Side-chain replacements in a nanobody against an Entomospira HPr protein

The target was an HPr family phosphocarrier protein from Entomospira. The site was a helical stretch with both greasy and charged side chains, together with the strand beside it. No binding measurements enter this account, and every structure and outcome is a prediction.

Target sequence: MVHEKVTIIDPIGLHARPTSILVNEAKKYESKMTIRYGEKEASLVAMLKVLALAVAEGAEVEISAEGSDEEDALKGVIAVMKSNNLI

Starting nanobody: QVKLQESGGGLVQPGGSLRLSCASSVPVSSMAVMGWYRQAPGKQRELVAGILRSGAIYYADSVKGRFTISRDDAKNTVFLQMNSLTTEDTAVYYCNAFLRTRGVDEDYWGQGTQVTVSS

The two are predicted to dock like this:
């Protein structure tokens, strides 16, 4: 398992558009990916559950990946978050 | 145990409309998310629409502008109004409820209702 903590800088937080970007990237990998926000977590392939986390601007979240491609999965998701100014 | 019952499916011509209902045995307002999913033959189940407890709504791009999700808390029912239907909308439609409470994260699914769009 690999993981990384990031801080959300999108002014609206993880609303529908940024969440769909994360979900679409996570689906490319074989690894199980999760996002944790405080005591709550969601699979990164479960769009509605990620939205239900209600992650706001400034929130710290932890992205985790576990599987055969876990390092590539984590790097890929972090890269799309950076390129879309989510972190 | 939460029970979900879909209704309103059927056969309709392209361009037509259908309204799906999902009746819940418990208050729909107690669910973190209520959602509609669909599965066409030979395809994976896909998200169609969702409504969060806050009232925020999500639609898949393929249905945006044509489908409307709504919630009636007094009737413990979630609806999916489907307009401008095409053959690509043919699928079994499933209602989903996601409960997140202290110590419990659970999904509940209905048995599904068939929607067939055929000329």
């Amino acid at each position: 398992m690999v993981h990384e903590k990031v801080t959300i800088i999108d002014p609206i937080g993880l609303h529908a558009r940024p969440t769909s970007i994360l979900v679409n990237e996570a689906k490319k990998y074989e690894s199980k990916m999760t996002i944790r926000y405080g005591e709550k977590e969601a699979s990164l392939v479960a769009m509605l559950k990620v939205l239900a986390l209600a992650v706001a601007e400034g929130a710290e979240v932890e992205i985790s990946a576990e599987g055969s491609d876990e390092e590539d999965a984590l790097k890929g998701v972090i890269a799309v978050m950076k390129s879309n100014n989510l972190i | 145990q939460v029970k979900l019952q879909e209704s309103g499916g059927g056969l309709v011509q392209p361009g037509g409309s259908l309204r799906l209902s999902c009746a819940s045995s418990v208050p729909v307002s107690s669910m973190a998310v209520m959602g509609w999913y669909r599965q066409a033959p030979g395809k994976q189940r896909e998200l169609v629409a969702g409504i969060l407890r806050s009232g925020a709504i999500y639609y898949a791009d393929s249905v945006k502008g044509r489908f409307t999700i709504s919630r009636d808390d007094a009737k413990n029912t979630v609806f999916l109004q489907m307009n401008s239907l095409t053959t690509e909308d043919t699928a079994v439609y499933y209602c989903n409820a996601f409960l997140r409470t202290r110590g419990v994260d659970e999904d509940y699914w209905g048995q599904g209702t068939q929607v067939t769009v055929s000329s």

Numbering runs sequentially along each chain rather than following an antibody scheme. At the start, the nanobody's Val33 (CDR1), Leu47 (framework), Leu52 and Tyr58 (both CDR2) covered a hydrophobic patch formed by the target's Met47, Leu48 and Leu51. CDR3 met the target's Lys40, Glu41 and Lys49. Each variant was built on, and compared with, the best design so far, called the working design. All replacements were in the nanobody.

1. Tyrosine 58 to histidine with arginine 100 to tryptophan outperformed the starting design in silico. His58 kept the tyrosine's contacts with target Met47, Leu48 and Leu51. In CDR3, Trp100 retained the arginine's packing on target Lys40 and its hydrogen bond to the Glu41 backbone, and also reached Ala52 and Leu53. The nanobody's Leu52 picked up target Ala52 too. A broad ring plausibly suited this surface better than a positive charge beside a lysine, though neither replacement was tested alone. This became the working design.

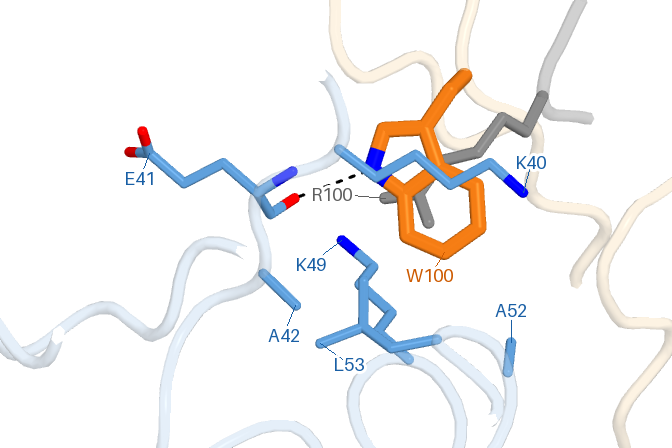
Arginine 100 to tryptophan near target Lys40, Glu41, Ala52 and Leu53, with the old side chain gray, the new one orange and target residues blue. Throughout, dashed lines are the polar contacts of just the one model drawn; the text follows the consensus of the predictions, so the two can differ.

2. Glycine 35 to valine with aspartate 105 to tyrosine underperformed badly in silico, yielding no reliable pose. Gly35 in CDR1 had only grazed target Leu48, and Asp105 in CDR3 had grazed Glu41. Both replacements added bulk, so crowding was possible, but such faint contacts did not explain the result.

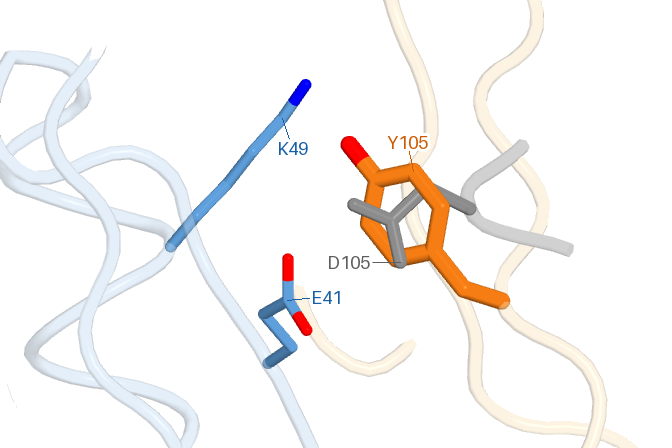
Aspartate 105 to tyrosine, with target Glu41 and Lys49.

3. Leucine 52 to tyrosine, phenylalanine 98 to proline and aspartate 107 to tryptophan fell far below the working design in silico. The complex could not be modelled with confidence. Leu52 had rested on target Leu51 and Ala52, while in CDR3 Phe98 had packed against target Lys49 and Asp107 had formed a salt bridge with it. Removing both partners of that lysine may have been costly, and proline also restricts the backbone.

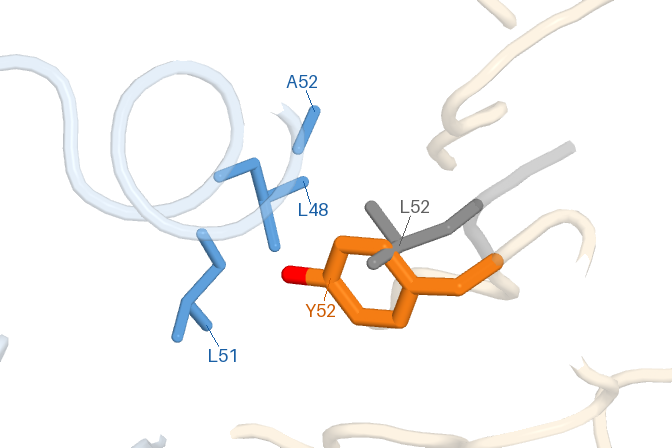
Leucine 52 to tyrosine, with target Leu48, Leu51 and Ala52.

4. Valine 33 to leucine, leucine 52 to serine and phenylalanine 98 to leucine underperformed by a wide margin in silico. No dependable pose emerged. The original residues had touched target Leu48, Leu51, Ala52 and Lys49. Serine is small and polar, so it probably covered the greasy helix poorly, although either new leucine could have contributed.

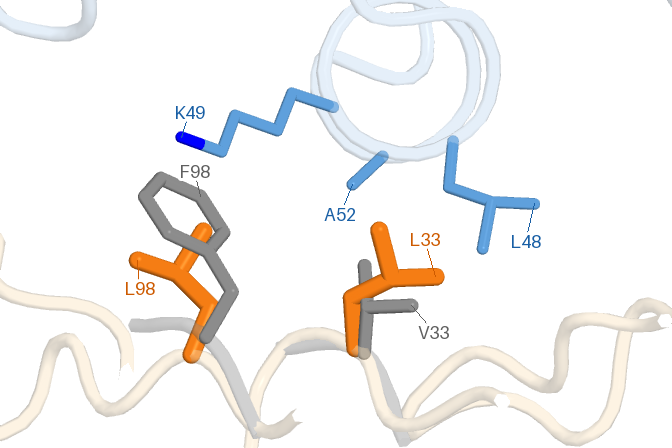
Valine 33 to leucine and phenylalanine 98 to leucine, laid onto the earlier pose near target Leu48, Lys49 and Ala52.

5. With alanine 32 to aspartate, valine 33 to isoleucine and arginine 102 to glycine, the variant outperformed the working design in silico. Val33 had touched only target Leu48, whereas Ile33 also reached Lys49 and Ala52. Isoleucine keeps valine's branching and adds a carbon, which apparently filled space against the helix. Asp32 lost the alanine's faint touch on target Ala52, and position 102 in CDR3 made no lasting contact either way. Those two replacements lowered the net charge and might also have helped near the target's lysines. All three were carried forward.

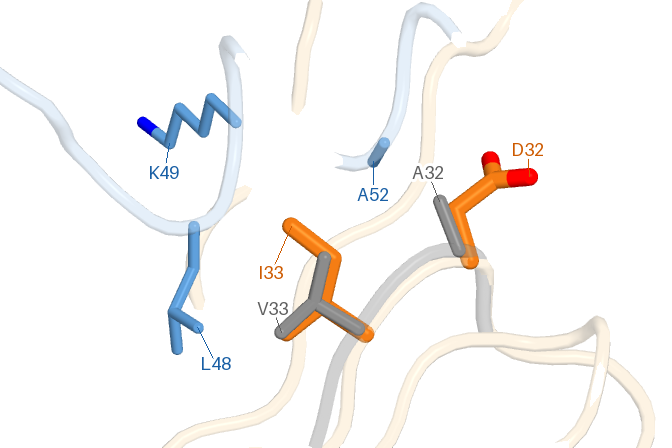
Valine 33 to isoleucine and alanine 32 to aspartate, with target Leu48, Lys49 and Ala52.

6. Glycine 50 to lysine, leucine 52 to lysine and phenylalanine 98 to tyrosine underperformed severely in silico, with no credible pose. Gly50 in CDR2 had just brushed target Leu48, and Leu52 had covered Leu51 and Ala52. Burying positive charges on this hydrophobic patch, close to target Lys49, would be expected to cost more than the hydroxyl added at 98.

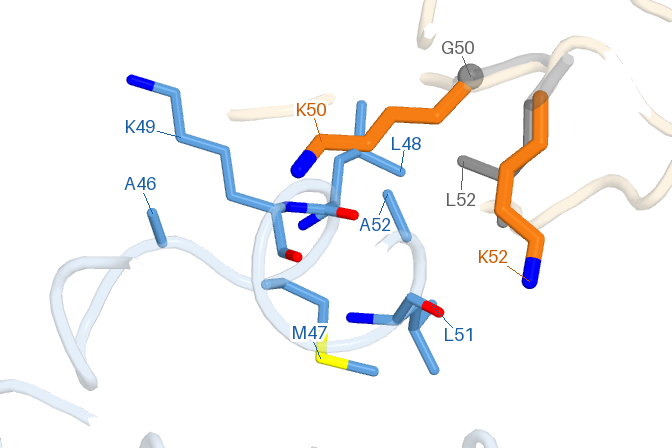
Leucine 52 to lysine and glycine 50 to lysine, laid onto the earlier pose near target Met47, Leu48, Lys49, Leu51 and Ala52.

7. Glycine 50 to phenylalanine, leucine 52 to phenylalanine and phenylalanine 98 to glycine also lost heavily in silico. The binding position became uncertain. The new rings suited the greasy character of target Leu48 and Leu51 but may have been too large, while Gly98 had no side chain to lay against target Lys49.

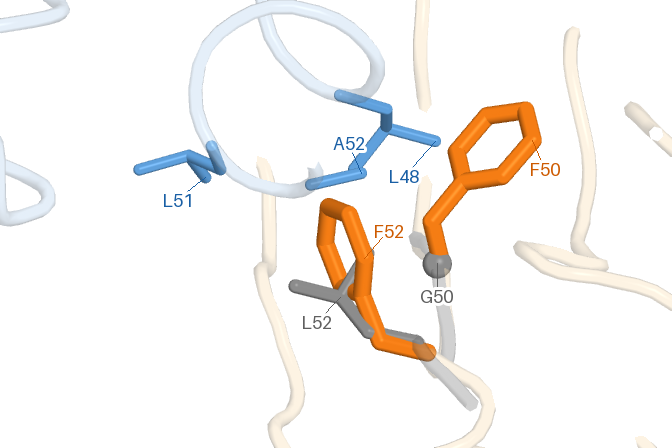
Leucine 52 to phenylalanine and glycine 50 to phenylalanine, laid onto the earlier pose near target Leu48, Leu51 and Ala52.

8. Isoleucine 33 to valine, glycine 50 to alanine and leucine 52 to valine greatly underperformed in silico and left no trustworthy pose. Two side chains that had packed on the target helix were shortened, and a methyl group appeared near target Leu48. Earlier designs had docked with Val33, so suspicion fell more on positions 50 and 52.

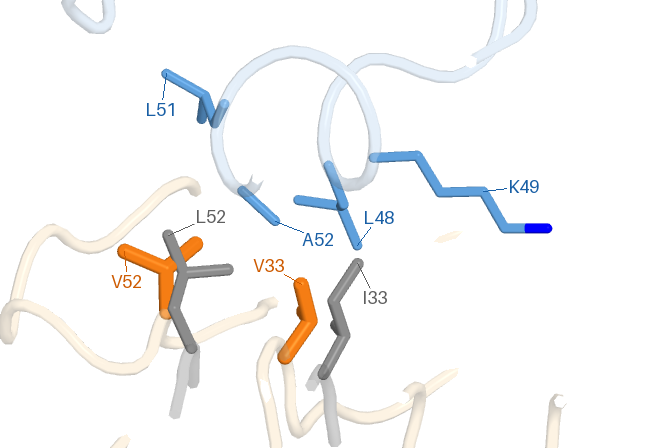
Isoleucine 33 to valine and leucine 52 to valine, with target Leu48, Lys49, Leu51 and Ala52.

9. For glycine 50 to isoleucine with aspartate 107 to threonine, the in silico result was far worse than the working design. Again no pose was convincing. Isoleucine put a branched side chain where glycine had sat close to target Leu48, and neutral threonine could not replace the salt bridge to target Lys49. Either could have been responsible.

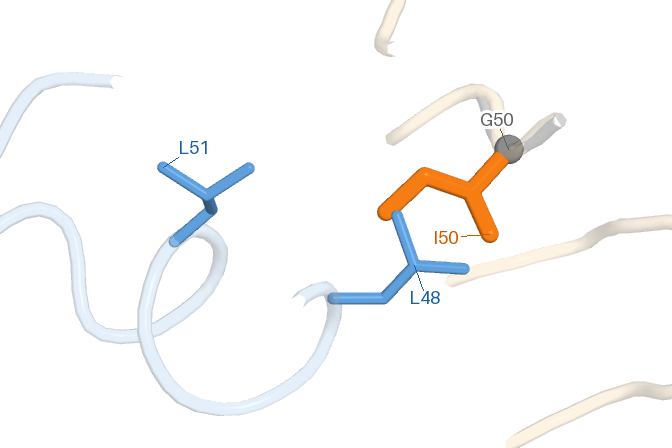
Glycine 50 to isoleucine, laid onto the earlier pose near target Leu48 and Leu51.

10. Isoleucine 33 to valine, leucine 52 to phenylalanine and phenylalanine 98 to tyrosine underperformed sharply in silico. Val33 held target Leu48 but gave up Lys49 and Ala52. Phe52 added target Leu48 to the leucine's contacts, and Tyr98 stayed on Lys49. Meanwhile the unchanged Trp100 lost target Ala52, Leu53 and its hydrogen bond to the Glu41 backbone. A gain in CDR2 thus appeared to be outweighed by looser packing in CDR1 and CDR3.

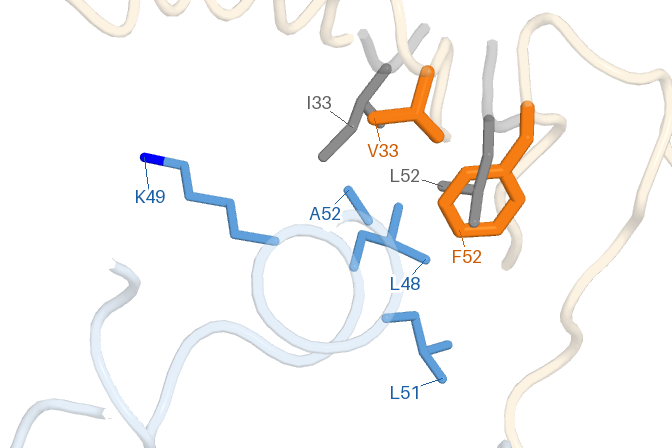
Leucine 52 to phenylalanine and isoleucine 33 to valine, with target Leu48, Lys49, Leu51 and Ala52.

11. Leucine 52 to isoleucine with phenylalanine 98 to isoleucine trailed the working design by a long way in silico. Yet Ile52 still touched target Leu51 and Ala52, Ile98 still touched Lys49, and the nanobody's Asp105 gained a salt bridge to that lysine. The contacts did not account for the drop, though branching next to the backbone may have fitted less well.

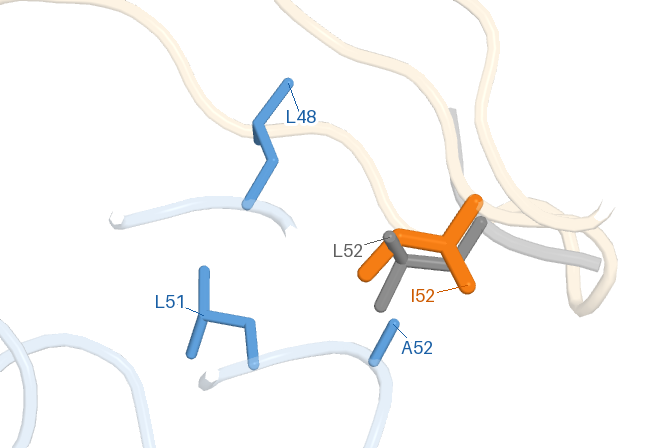
Leucine 52 to isoleucine, with target Leu48, Leu51 and Ala52.

12. Leucine 52 to methionine with aspartate 107 to glycine underperformed in silico, plainly though not drastically. Flexible Met52 kept target Leu51 and Ala52 and added Leu48. Gly107 lost the salt bridge to target Lys49, and Trp100 lost its hydrogen bond to the Glu41 backbone. The extra greasy contact seemingly did not repay these polar losses.

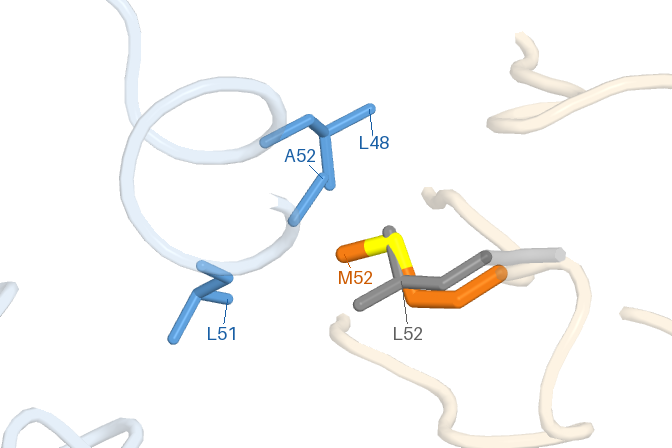
Leucine 52 to methionine, with target Leu48, Leu51 and Ala52.

13. Isoleucine 33 to valine with leucine 52 to glutamate fared far worse in silico, giving no reliable complex. Glutamate placed a charge where leucine had covered target Leu51 and Ala52, neither of which offers a countercharge. That was the likelier problem, perhaps compounded by valine's shorter reach along the helix.

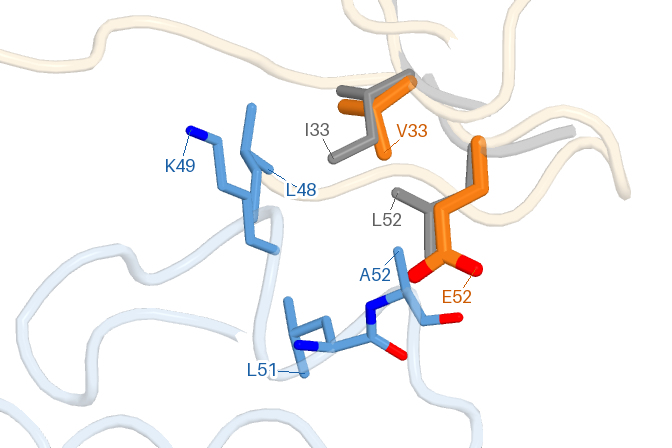
Isoleucine 33 to valine and leucine 52 to glutamate, laid onto the earlier pose near target Leu48, Lys49, Leu51 and Ala52.

14. Isoleucine 33 to leucine with glycine 50 to arginine underperformed markedly in silico, and the nanobody docked elsewhere. Leu33 left the target's Leu48, Lys49 and Ala52 and only skimmed Lys75 and Ala79. Arg50 formed a salt bridge with target Glu25 and a hydrogen bond with Tyr29, but sat near the like charge of Lys28. The move suggested that the original site could not accommodate arginine beside target Leu48.

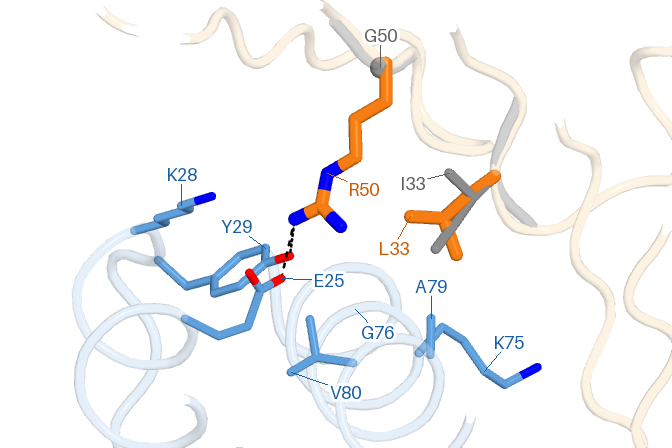
Isoleucine 33 to leucine and glycine 50 to arginine, with the old binder laid onto the new pose near target Glu25, Lys28, Tyr29, Lys75 and Ala79.

15. Glycine 50 to leucine with aspartate 105 to leucine came out far behind in silico, without a settled pose. The original residues had only lightly touched target Leu48 and Glu41, respectively. Since even a hydrophobic side chain at 50 accompanied a loss, lack of room seemed plausible, though Leu105 could have shared the blame.

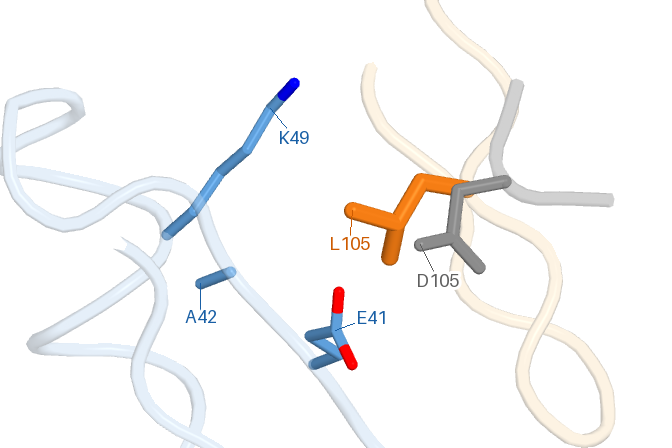
Aspartate 105 to leucine, laid onto the earlier pose near target Glu41, Ala42 and Lys49.

16. Valine 28 to isoleucine, valine 104 to phenylalanine and aspartate 105 to glycine outperformed the working design in silico. Position 28 in CDR1 stayed off the target. In CDR3, Val104 had made no lasting contact, but Phe104 lay against target Thr34, Glu41 and Ala42. Gly105 gave up the aspartate's faint touch on Glu41, while Gly103 gained backbone-to-backbone hydrogen bonds with target Glu39 and Glu41. Trp100 traded its hydrogen bond to Glu41 for packing against it. Glycine's flexibility may have let the loop settle along the strand, with the new ring securing it, but the effects were not separated. All three replacements were kept.

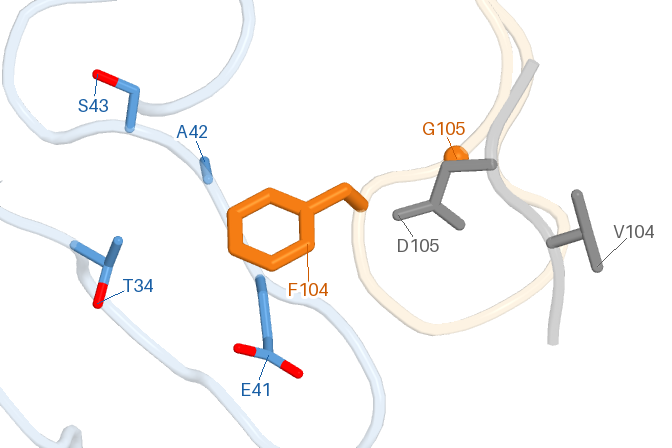
Valine 104 to phenylalanine and aspartate 105 to glycine, with the old binder laid onto the new pose near target Thr34, Glu41, Ala42 and Ser43.

Variant 16, which included the replacements from variants 1 and 5, was the best overall. It far outperformed the starting design in silico, and its interface was predicted with confidence.

Final nanobody: QVKLQESGGGLVQPGGSLRLSCASSVPISSMDIMGWYRQAPGKQRELVAGILRSGAIHYADSVKGRFTISRDDAKNTVFLQMNSLTTEDTAVYYCNAFLWTGGFGEDYWGQGTQVTVSS

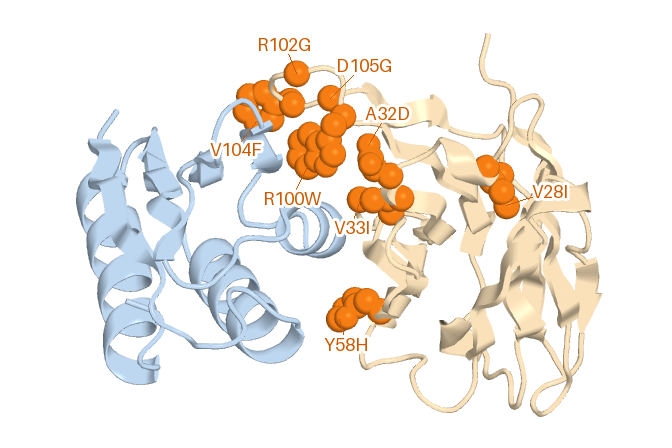
The final complex, with the target pale blue, the nanobody pale orange and side chains that differ from the start as orange spheres.

Because replacements always came in groups, the lessons for single positions are inferences. On the target helix, the predictions favored closely fitted hydrophobic cover over Met47, Leu48, Leu51 and Ala52, supplied by the nanobody's Ile33, Leu47, Leu52 and the ring of His58. For target Lys49, they favored Phe98 packed against the side chain and Asp107 pairing with its charge. Toward the strand, they favored large aromatics, with Trp100 on target Lys40, Glu41 and Leu53, and Phe104 on Thr34, Glu41 and Ala42. The nanobody's Gly103 supplied backbone hydrogen bonds there, helped perhaps by glycine at 105.

The predictions argued against any side chain at 50, charge over the hydrophobic patch, and loss of the acid at 107. Every variant that replaced Leu52 or Phe98 underperformed, even with similar residues, as did those with added bulk at 35 or 105. Overall, the models favored preserving the snug fit on the helix while extending CDR3 along the neighboring strand.